Biochemist: The target is a TfoX-like protein from Roseobacteraceae: MALGDSDIAFALELFEPLGDLTTRRMFGGMAIYHQGVIFALLRSDATLLLKAEGDFRARLEADGWDRWTHTRKNGTETSMPYYIIPSEVLDDPESASDLARASLDSR

The starting antibody Fv, numbered sequentially along its heavy chain (HC) and light chain (LC), is: VH: QVQLQESGGGLVQPRGSLKLSCAASGFTFSDYRMNWVRQAPGKGLEWVARILSRARNYATYYADSVRDRFTISRDDSQSMLYLQMNNLKTEDTGIYYCVRYRFGYSFNYWGQGTTLTVSS VL: DIQLTQSPSSLAVSAGEKVTMNCKSSQNLLLRITKRNDLAWYRQKPGQSPKLLIYWASTRESGVPDRFTGSGSGTDFTLTISSVQAEDLAVYYCKQYFSGHTFGGGTKLEIK

The predicted pose of the binder on its target:
Amino acid sequence: MALGDSDIAFALELFEPLGDLTTRRMFGGMAIYHQGVIFALLRSDATLLLKAEGDFRARLEADGWDRWTHTRKNGTETSMPYYIIPSEVLDDPESASDLARASLDSR
Amino acid sequence: QVQLQESGGGLVQPRGSLKLSCAASGFTFSDYRMNWVRQAPGKGLEWVARILSRARNYATYYADSVRDRFTISRDDSQSMLYLQMNNLKTEDTGIYYCVRYRFGYSFNYWGQGTTLTVSS
Amino acid sequence: DIQLTQSPSSLAVSAGEKVTMNCKSSQNLLLRITKRNDLAWYRQKPGQSPKLLIYWASTRESGVPDRFTGSGSGTDFTLTISSVQAEDLAVYYCKQYFSGHTFGGGTKLEIK
Repeated sequence: MALGDSDIAFALELFEPLGDLTTRRMFGGMAIYHQGVIFALLRSDATLLLKAEGDFRARLEADGWDRWTHTRKNGTETSMPYYIIPSEVLDDPESASDLARASLDSR
Repeated sequence: QVQLQESGGGLVQPRGSLKLSCAASGFTFSDYRMNWVRQAPGKGLEWVARILSRARNYATYYADSVRDRFTISRDDSQSMLYLQMNNLKTEDTGIYYCVRYRFGYSFNYWGQGTTLTVSS
Repeated sequence: DIQLTQSPSSLAVSAGEKVTMNCKSSQNLLLRITKRNDLAWYRQKPGQSPKLLIYWASTRESGVPDRFTGSGSGTDFTLTISSVQAEDLAVYYCKQYFSGHTFGGGTKLEIK
């Protein structure tokens, strides 16, 4: 099922407090940037992911966030530096934007 | 507490113009998308226009029935929402509501409405 | 654009009776990213502004009595009032916010 315009609009509305958002096709989905720096990815299945590195990555894992994994044809998994945004964050633009800023700062 | 107060309604001839105002209080106005919704006498509700927040550069959207005739605007320093209505038609007659959008939940606060009558 | 068709257009019942009214959408209102239906129900009492009753198809707004229940998904939605009270005299509107904002034509509820 292809990524819908309403899903894209929701993701942009969620991060609206940051301002200055742009998008680009990436990994079969839609990458989201603030001032030219990627911080989030909307996958083609409508899963919204937050990019995390360094100490921020460790914080998200400690908080129980699930990382994006990709299973290859031979059954092995490849981990991506993106974490599934939980539903309670999807309901809270201030929390989502604070986390997006932490993602941007971790770069 | 959230308050929305519309004003500026009145009687106008067809092809005339009128500007509606909405004074907002009790919340950080600049953070919210704002809307106008109208209701013709004895009829249902019709969304008219939307203006986004400062963070989205105040982008505007209009129903087809009013596009190119109506202009929504805002003044965040005064917490005011406006609707400039030009080339008015009799079918524009109705009560106009100022409405606050709540992310993910739809329209949660409505003003009391101001009445526009377009009649020869 | 998304069209909403409400039925019936009007009905009259006695206090204490159960009422069911329907809203059908021309398009699926399930937003995949949230897994929620972007459908709301509003009540407009005579001479008053509309009031939000239900959002996400089935979630009651704060302060809305338990007798109001929203249900359905996708394209077919229902508002049920389990025991109608005199103060429920109103027009009830469904509204979609999946893509833009569109209201249904309304269902007028009268109390005998």

Structural biologist: All structures and outcomes here are computed predictions, not measurements.

Biochemist: The first trial is HC Ser53Thr + LC Thr34Val. The serine hydrogen-bonds to target Glu16, and the threonine rests against target Phe10. Is this an upgrade for binding?

Structural biologist: Yes, a predicted upgrade, and it becomes the working design. HC Thr53 only grazes Glu16, while LC Val34 touches both Phe10 and Leu90 on the target. Replacing a hydroxyl with a methyl plausibly suits that greasy patch, though neither mutation is tested alone.

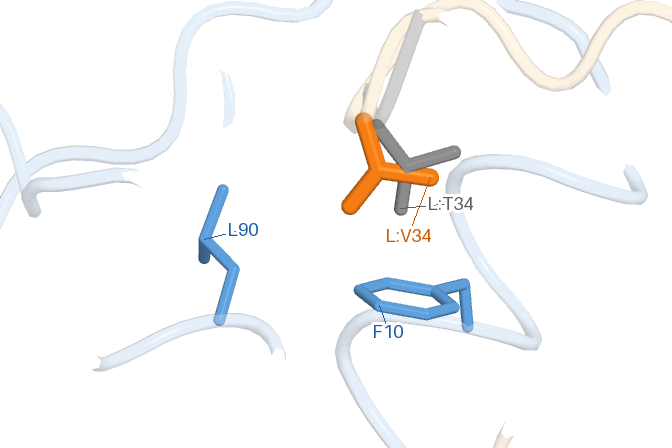
LC Thr34Val beside target Phe10 and Leu90, with the old side chain gray, the new one orange and target residues blue. Dashes in these pictures mark polar contacts in a single prediction; the text counts only contacts that most of the models share.

Biochemist: Briefly: HC Arg33Tyr + LC Ile33Tyr + LC Phe98Asn and binding?

Structural biologist: The arginine forms salt bridges with target Glu13 and Glu16. The isoleucine nestles among target Asp7, Phe10, Ala11, Leu42 and Leu48, and the phenylalanine lies against target Ser6. The mutations are predicted to impair binding severely. No reliable pose emerges, but losing charge pairing while crowding a hydrophobic pocket could explain it.

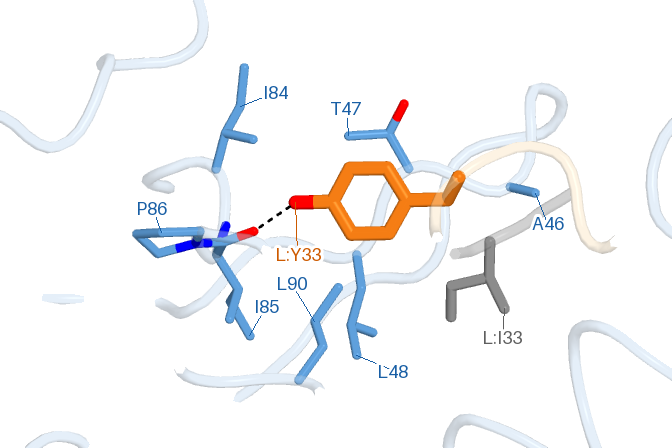
LC Ile33Tyr with target residues including Ala46, Leu48, Ile84 and Leu90.

Biochemist: Tell me whether HC Arg33Asn + HC Arg56Asn + LC Ile33Phe affects binding. Both arginines pair with target Glu16, and the isoleucine fills that pocket.

Structural biologist: It seems to: predicted binding weakens greatly, and the pose is uncertain. Asparagine is short and neutral, so it cannot make those salt bridges, and a rigid ring may fit the pocket poorly.

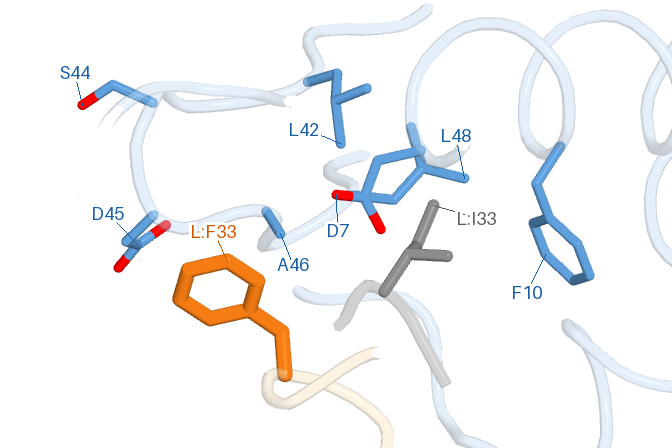
LC Ile33Phe overlaid on the earlier pose, near target Asp7, Phe10, Leu42 and Leu48.

Biochemist: Is HC Ala55Tyr + HC Phe103Trp a neutral change?

Structural biologist: The alanine touches target Glu16, while the phenylalanine, in CDR-H3, sits against target Phe10, Glu13, Leu14, Asp91 and Pro93. No, the pair is predicted to be detrimental. HC Tyr55 adds target Pro17 and HC Trp103 keeps the same neighbors, so the contacts don't explain the decline.

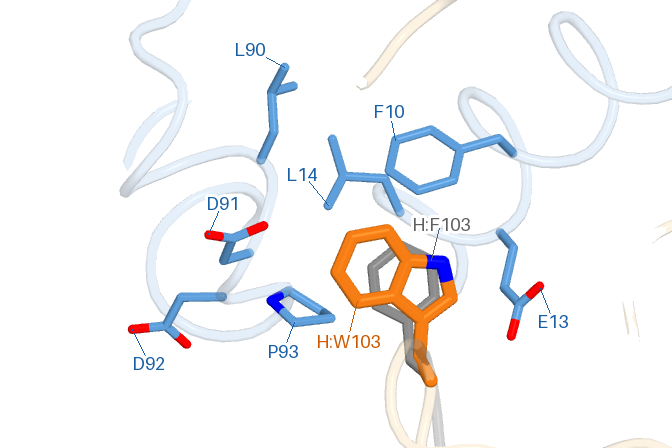
HC Phe103Trp among target Phe10, Glu13, Leu14, Asp91 and Pro93.

Biochemist: Does HC Arg33Ile + LC Arg32Tyr + LC Phe98Tyr upgrade the working design?

Structural biologist: HC Arg33 bridges the target's two glutamates, and LC Phe98 meets target Ser6. LC Arg32, in CDR-L1, touches target Met1 and Ala46 and hydrogen-bonds to the target's Ala2 backbone. No, it's a large predicted downgrade. HC Ile33 loses both salt bridges, LC Tyr32 loses Ala2 and Ala46, and LC Trp56 slips off target Asp91. LC Tyr98 preserves its contacts, making the arginine losses the likelier cause.

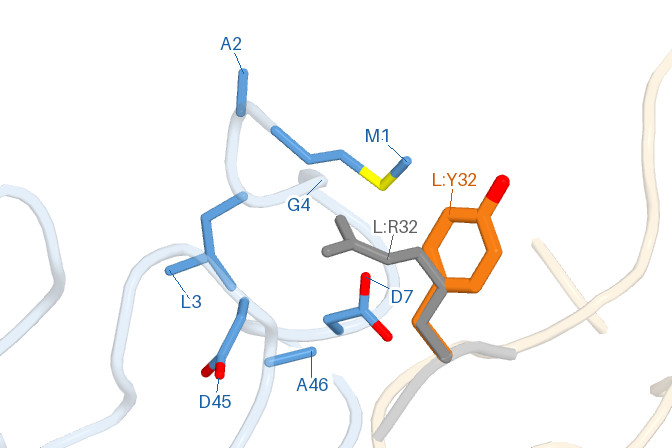
LC Arg32Tyr near target Met1, Ala2, Asp7 and Ala46.

Biochemist: What about LC Leu31Lys + LC Ile33Arg? The leucine lies over target Ser6, Asp7 and Phe10, next to the isoleucine's pocket.

Structural biologist: They sharply impair predicted binding, leaving no trustworthy pose. Although target Asp7 is close, these positions also cover hydrophobic surface, where burying a charge is probably costly.

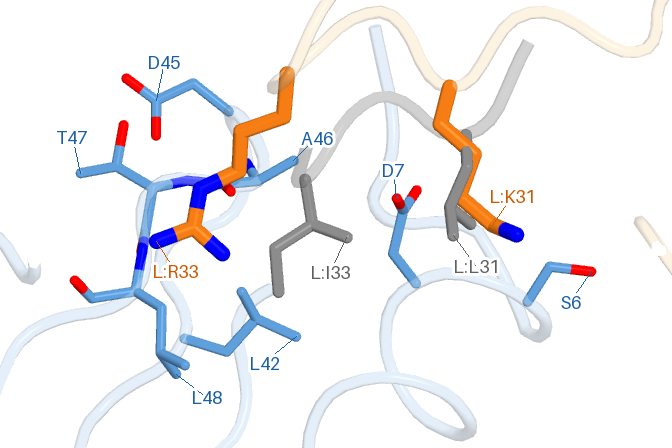
LC Leu31Lys + LC Ile33Arg overlaid on the earlier pose, near target Ser6, Asp7, Leu42 and Leu48.

Biochemist: Tell me whether HC Phe103Lys + LC Arg32Tyr matters. The phenylalanine covers target Phe10, Leu14 and Pro93, and the arginine reaches the target's N-terminus.

Structural biologist: It seems to: modelled binding is far weaker, with no dependable placement. Lysine would bring charge onto a largely nonpolar patch, and tyrosine probably cannot reproduce arginine's hydrogen bonding. Either could be responsible.

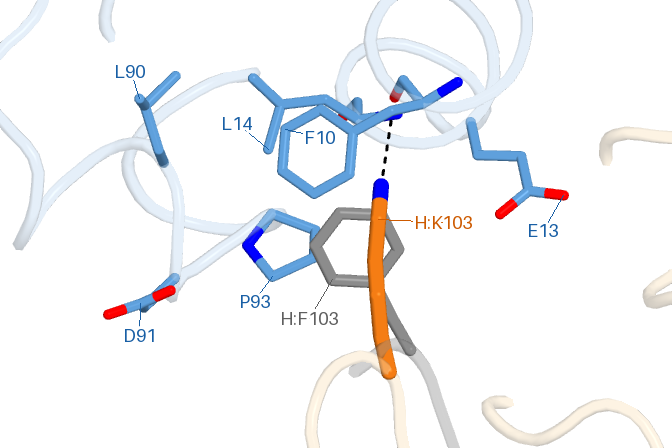
HC Phe103Lys with target Phe10, Glu13, Leu14 and Pro93.

Biochemist: Is HC Phe103Leu + LC Arg32Trp, at those same two sites, neutral?

Structural biologist: No, it's predicted to be highly detrimental, and the complex has no convincing pose. Leucine at least stays hydrophobic, whereas tryptophan swaps a flexible, charged hydrogen-bond donor for a bulky ring. That makes the LC mutation more suspect, though this pair cannot settle it.

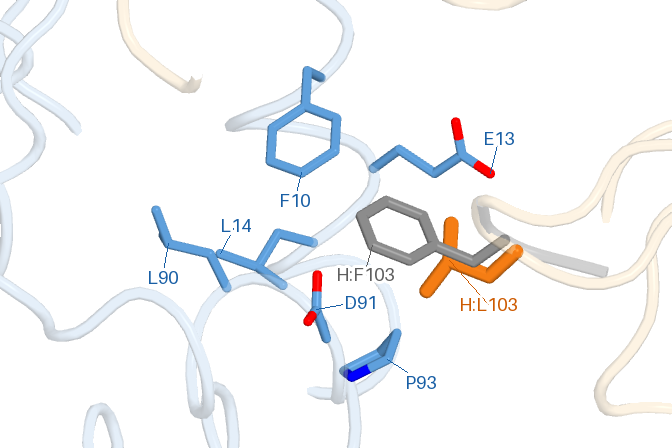
HC Phe103Leu overlaid on the earlier pose, near target Phe10, Leu14 and Pro93.

Biochemist: All three residues replaced in HC Phe103Tyr + LC Leu31Tyr + LC Ile33Tyr touch target Phe10. Are tyrosines an upgrade?

Structural biologist: No, a steep predicted downgrade, with the pose unresolved. Three hydroxyl-bearing rings, two replacing smaller aliphatic side chains, may be too bulky and polar for this cluster.

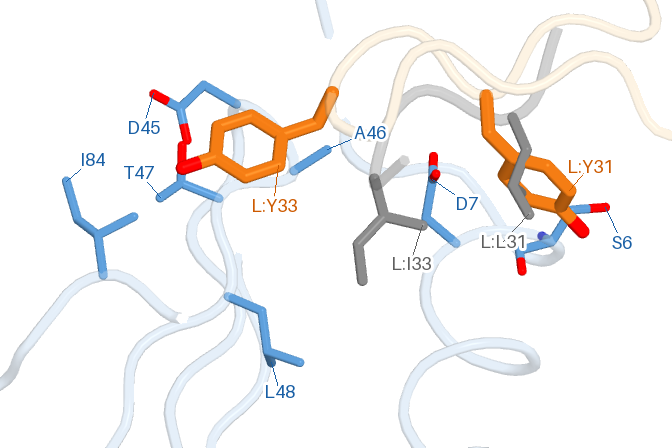
LC Leu31Tyr + LC Ile33Tyr overlaid on the earlier pose, near target Ser6, Asp7, Ala46 and Leu48.

Biochemist: Briefly: LC Leu30Phe + LC His101Asp? Neither original residue makes steady contact with the target.

Structural biologist: They improve predicted binding, and both join the working design. The new residues make no steady contact either, so the interface offers no explanation. An indirect effect on loop shape or charge is conceivable.

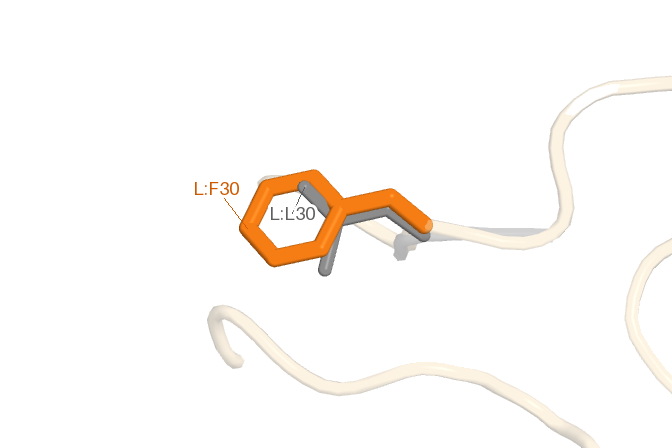
LC Leu30Phe, with no target residue close enough to be drawn.

Biochemist: Tell me whether HC Phe103Tyr + LC Trp56Phe affects binding. The phenylalanine occupies its patch by target Leu14, and the tryptophan leans on target Asp91.

Structural biologist: It seems to: computed binding drops a long way. HC Tyr103 keeps the same neighbors, but LC Phe56 no longer holds contact with Asp91. The smaller ring may fall short, or the added hydroxyl may sit badly in nonpolar surroundings.

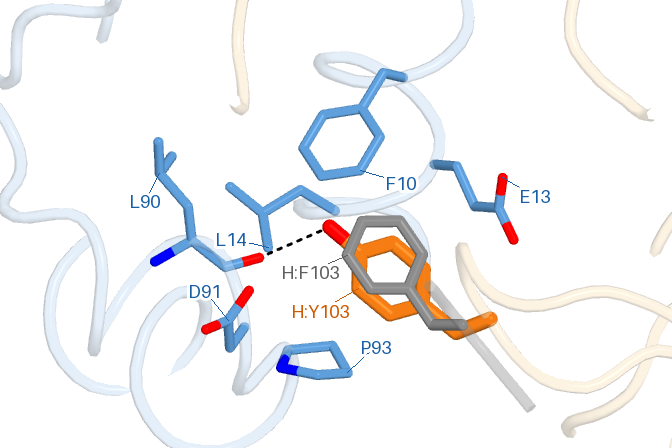
HC Phe103Tyr beside target Phe10, Glu13, Leu14 and Pro93.

Biochemist: Is LC Leu31Ser + LC Arg32Glu + LC Phe98Tyr neutral?

Structural biologist: The leucine and phenylalanine both touch target Ser6, with the leucine also covering target Asp7 and Phe10. The arginine now hydrogen-bonds to the target's Ser44 backbone. No, it's very detrimental in the prediction, and no pose is credible. Serine likely gives up hydrophobic cover, while glutamate puts negative charge near target Asp7 and Asp45.

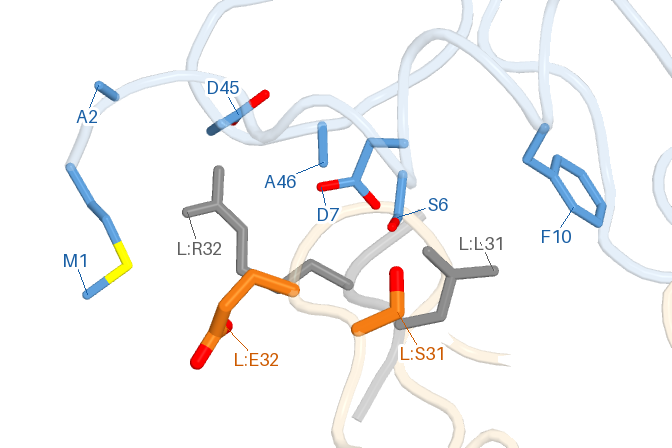
LC Leu31Ser + LC Arg32Glu overlaid on the earlier pose, near target Ser6, Asp7, Phe10 and Asp45.

Biochemist: HC Gly104Val + HC Tyr105Lys changes two CDR-H3 residues that lack steady target contacts. Is it an upgrade?

Structural biologist: No, a predicted sideways move, so the working design stays. HC Val104 reaches target Phe10 and Asp91, and HC Phe103 also gains Asp91, while HC Lys105 finds no steady partner. However, LC Arg36 loses its salt bridge to Asp91, and HC Ala55 leaves target Glu16. The gains and losses may cancel.

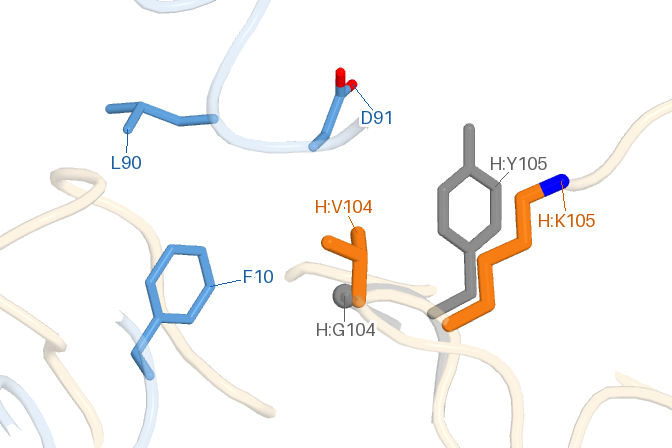
HC Gly104Val + HC Tyr105Lys near target Phe10, Leu90 and Asp91.

Biochemist: And HC Tyr101Trp + HC Phe103Leu + HC Asn108Asp?

Structural biologist: The tyrosine lies against target Glu13 and hydrogen-bonds to it. The phenylalanine touches target Phe10, Glu13, Leu14 and Pro93, and the asparagine has no steady contact. Together the mutations improve predicted binding, and all are carried forward. HC Trp101 keeps the hydrogen bond, presumably through its ring NH, HC Leu103 keeps the same partners, and HC Asp108 stays off the target. Unchanged contacts cannot explain the gain or assign credit. But leucine is evidently tolerated here, which points toward LC Arg32Trp as the trouble in their earlier pairing.

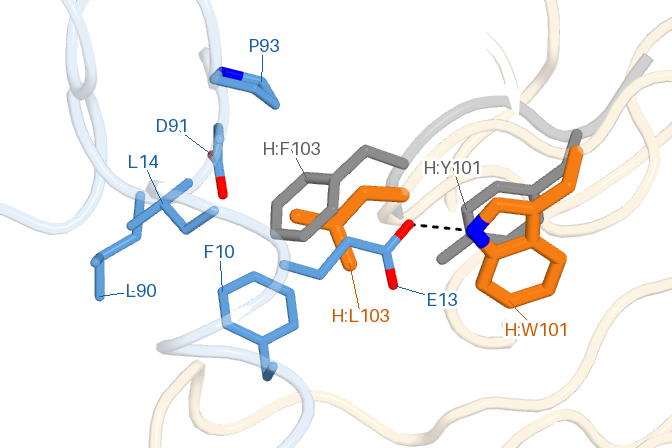
HC Tyr101Trp + HC Phe103Leu with target Phe10, Glu13, Leu14 and Pro93.

Biochemist: Tell me whether LC Arg32Lys + LC Ser99Thr affects binding.

Structural biologist: The arginine now touches target Met1, Asp45 and Ala46 and hydrogen-bonds to the backbones of target Ala2, Ser44 and Asp45. The serine just brushes target Ser6. It seems to: predicted binding weakens. LC Lys32 retains only its main-chain bond to target Asp7, LC Thr99 still brushes Ser6, and HC Trp101 loses its bond to target Glu13. Charge alone is apparently insufficient, perhaps because arginine's broad guanidinium group can reach several carbonyls at once.

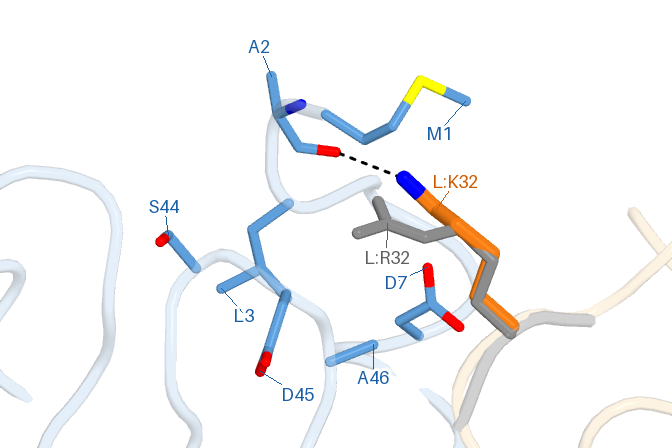
LC Arg32Lys near target Met1, Ala2, Ser44, Asp45 and Ala46.

Biochemist: Which design is best overall?

Structural biologist: The one carrying HC Ser53Thr + HC Tyr101Trp + HC Phe103Leu + HC Asn108Asp + LC Leu30Phe + LC Thr34Val + LC His101Asp. It has a confidently modelled interface and is predicted to bind far better than the start. Its sequence is: VH: QVQLQESGGGLVQPRGSLKLSCAASGFTFSDYRMNWVRQAPGKGLEWVARILTRARNYATYYADSVRDRFTISRDDSQSMLYLQMNNLKTEDTGIYYCVRWRLGYSFDYWGQGTTLTVSS VL: DIQLTQSPSSLAVSAGEKVTMNCKSSQNLFLRIVKRNDLAWYRQKPGQSPKLLIYWASTRESGVPDRFTGSGSGTDFTLTISSVQAEDLAVYYCKQYFSGDTFGGGTKLEIK

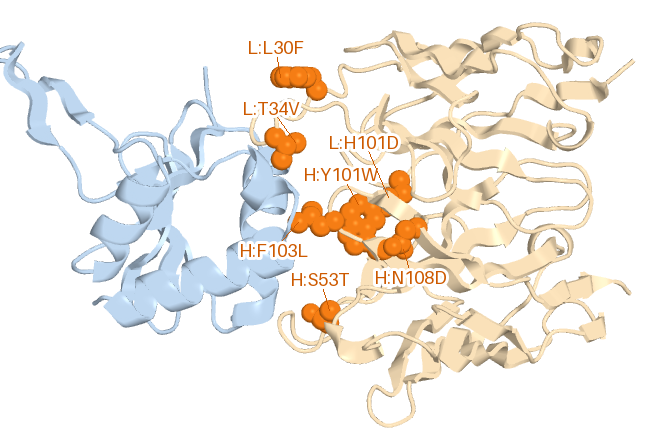
The whole final complex, with the target pale blue, the binder pale orange and side chains that differ from the start as orange spheres.

Biochemist: So what does this target want from a binder?

Structural biologist: The predictions favor a hydrophobic center with a polar rim, although the mutations come in groups, so single-position preferences are inferences. Around target Phe10, they favor aliphatic side chains: LC Leu31, LC Ile33, LC Val34 and HC Leu103, where phenylalanine also serves.

At the rim, they favor HC Arg33 and HC Arg56 against target Glu13 and Glu16, with an aromatic hydrogen-bond donor such as HC Trp101 beside Glu13. LC Arg32 engages the target's backbone, LC Arg36 and LC Trp56 meet target Asp91, and the main chains of LC Ile33 and LC Phe98 bond to target Asp7 and Ser6, respectively.

They disfavor combinations that replace HC Arg33, HC Arg56 or LC Arg32, shrink LC Trp56, put rings or charges at LC 31 or 33, or put lysine, tyrosine or tryptophan at HC 103.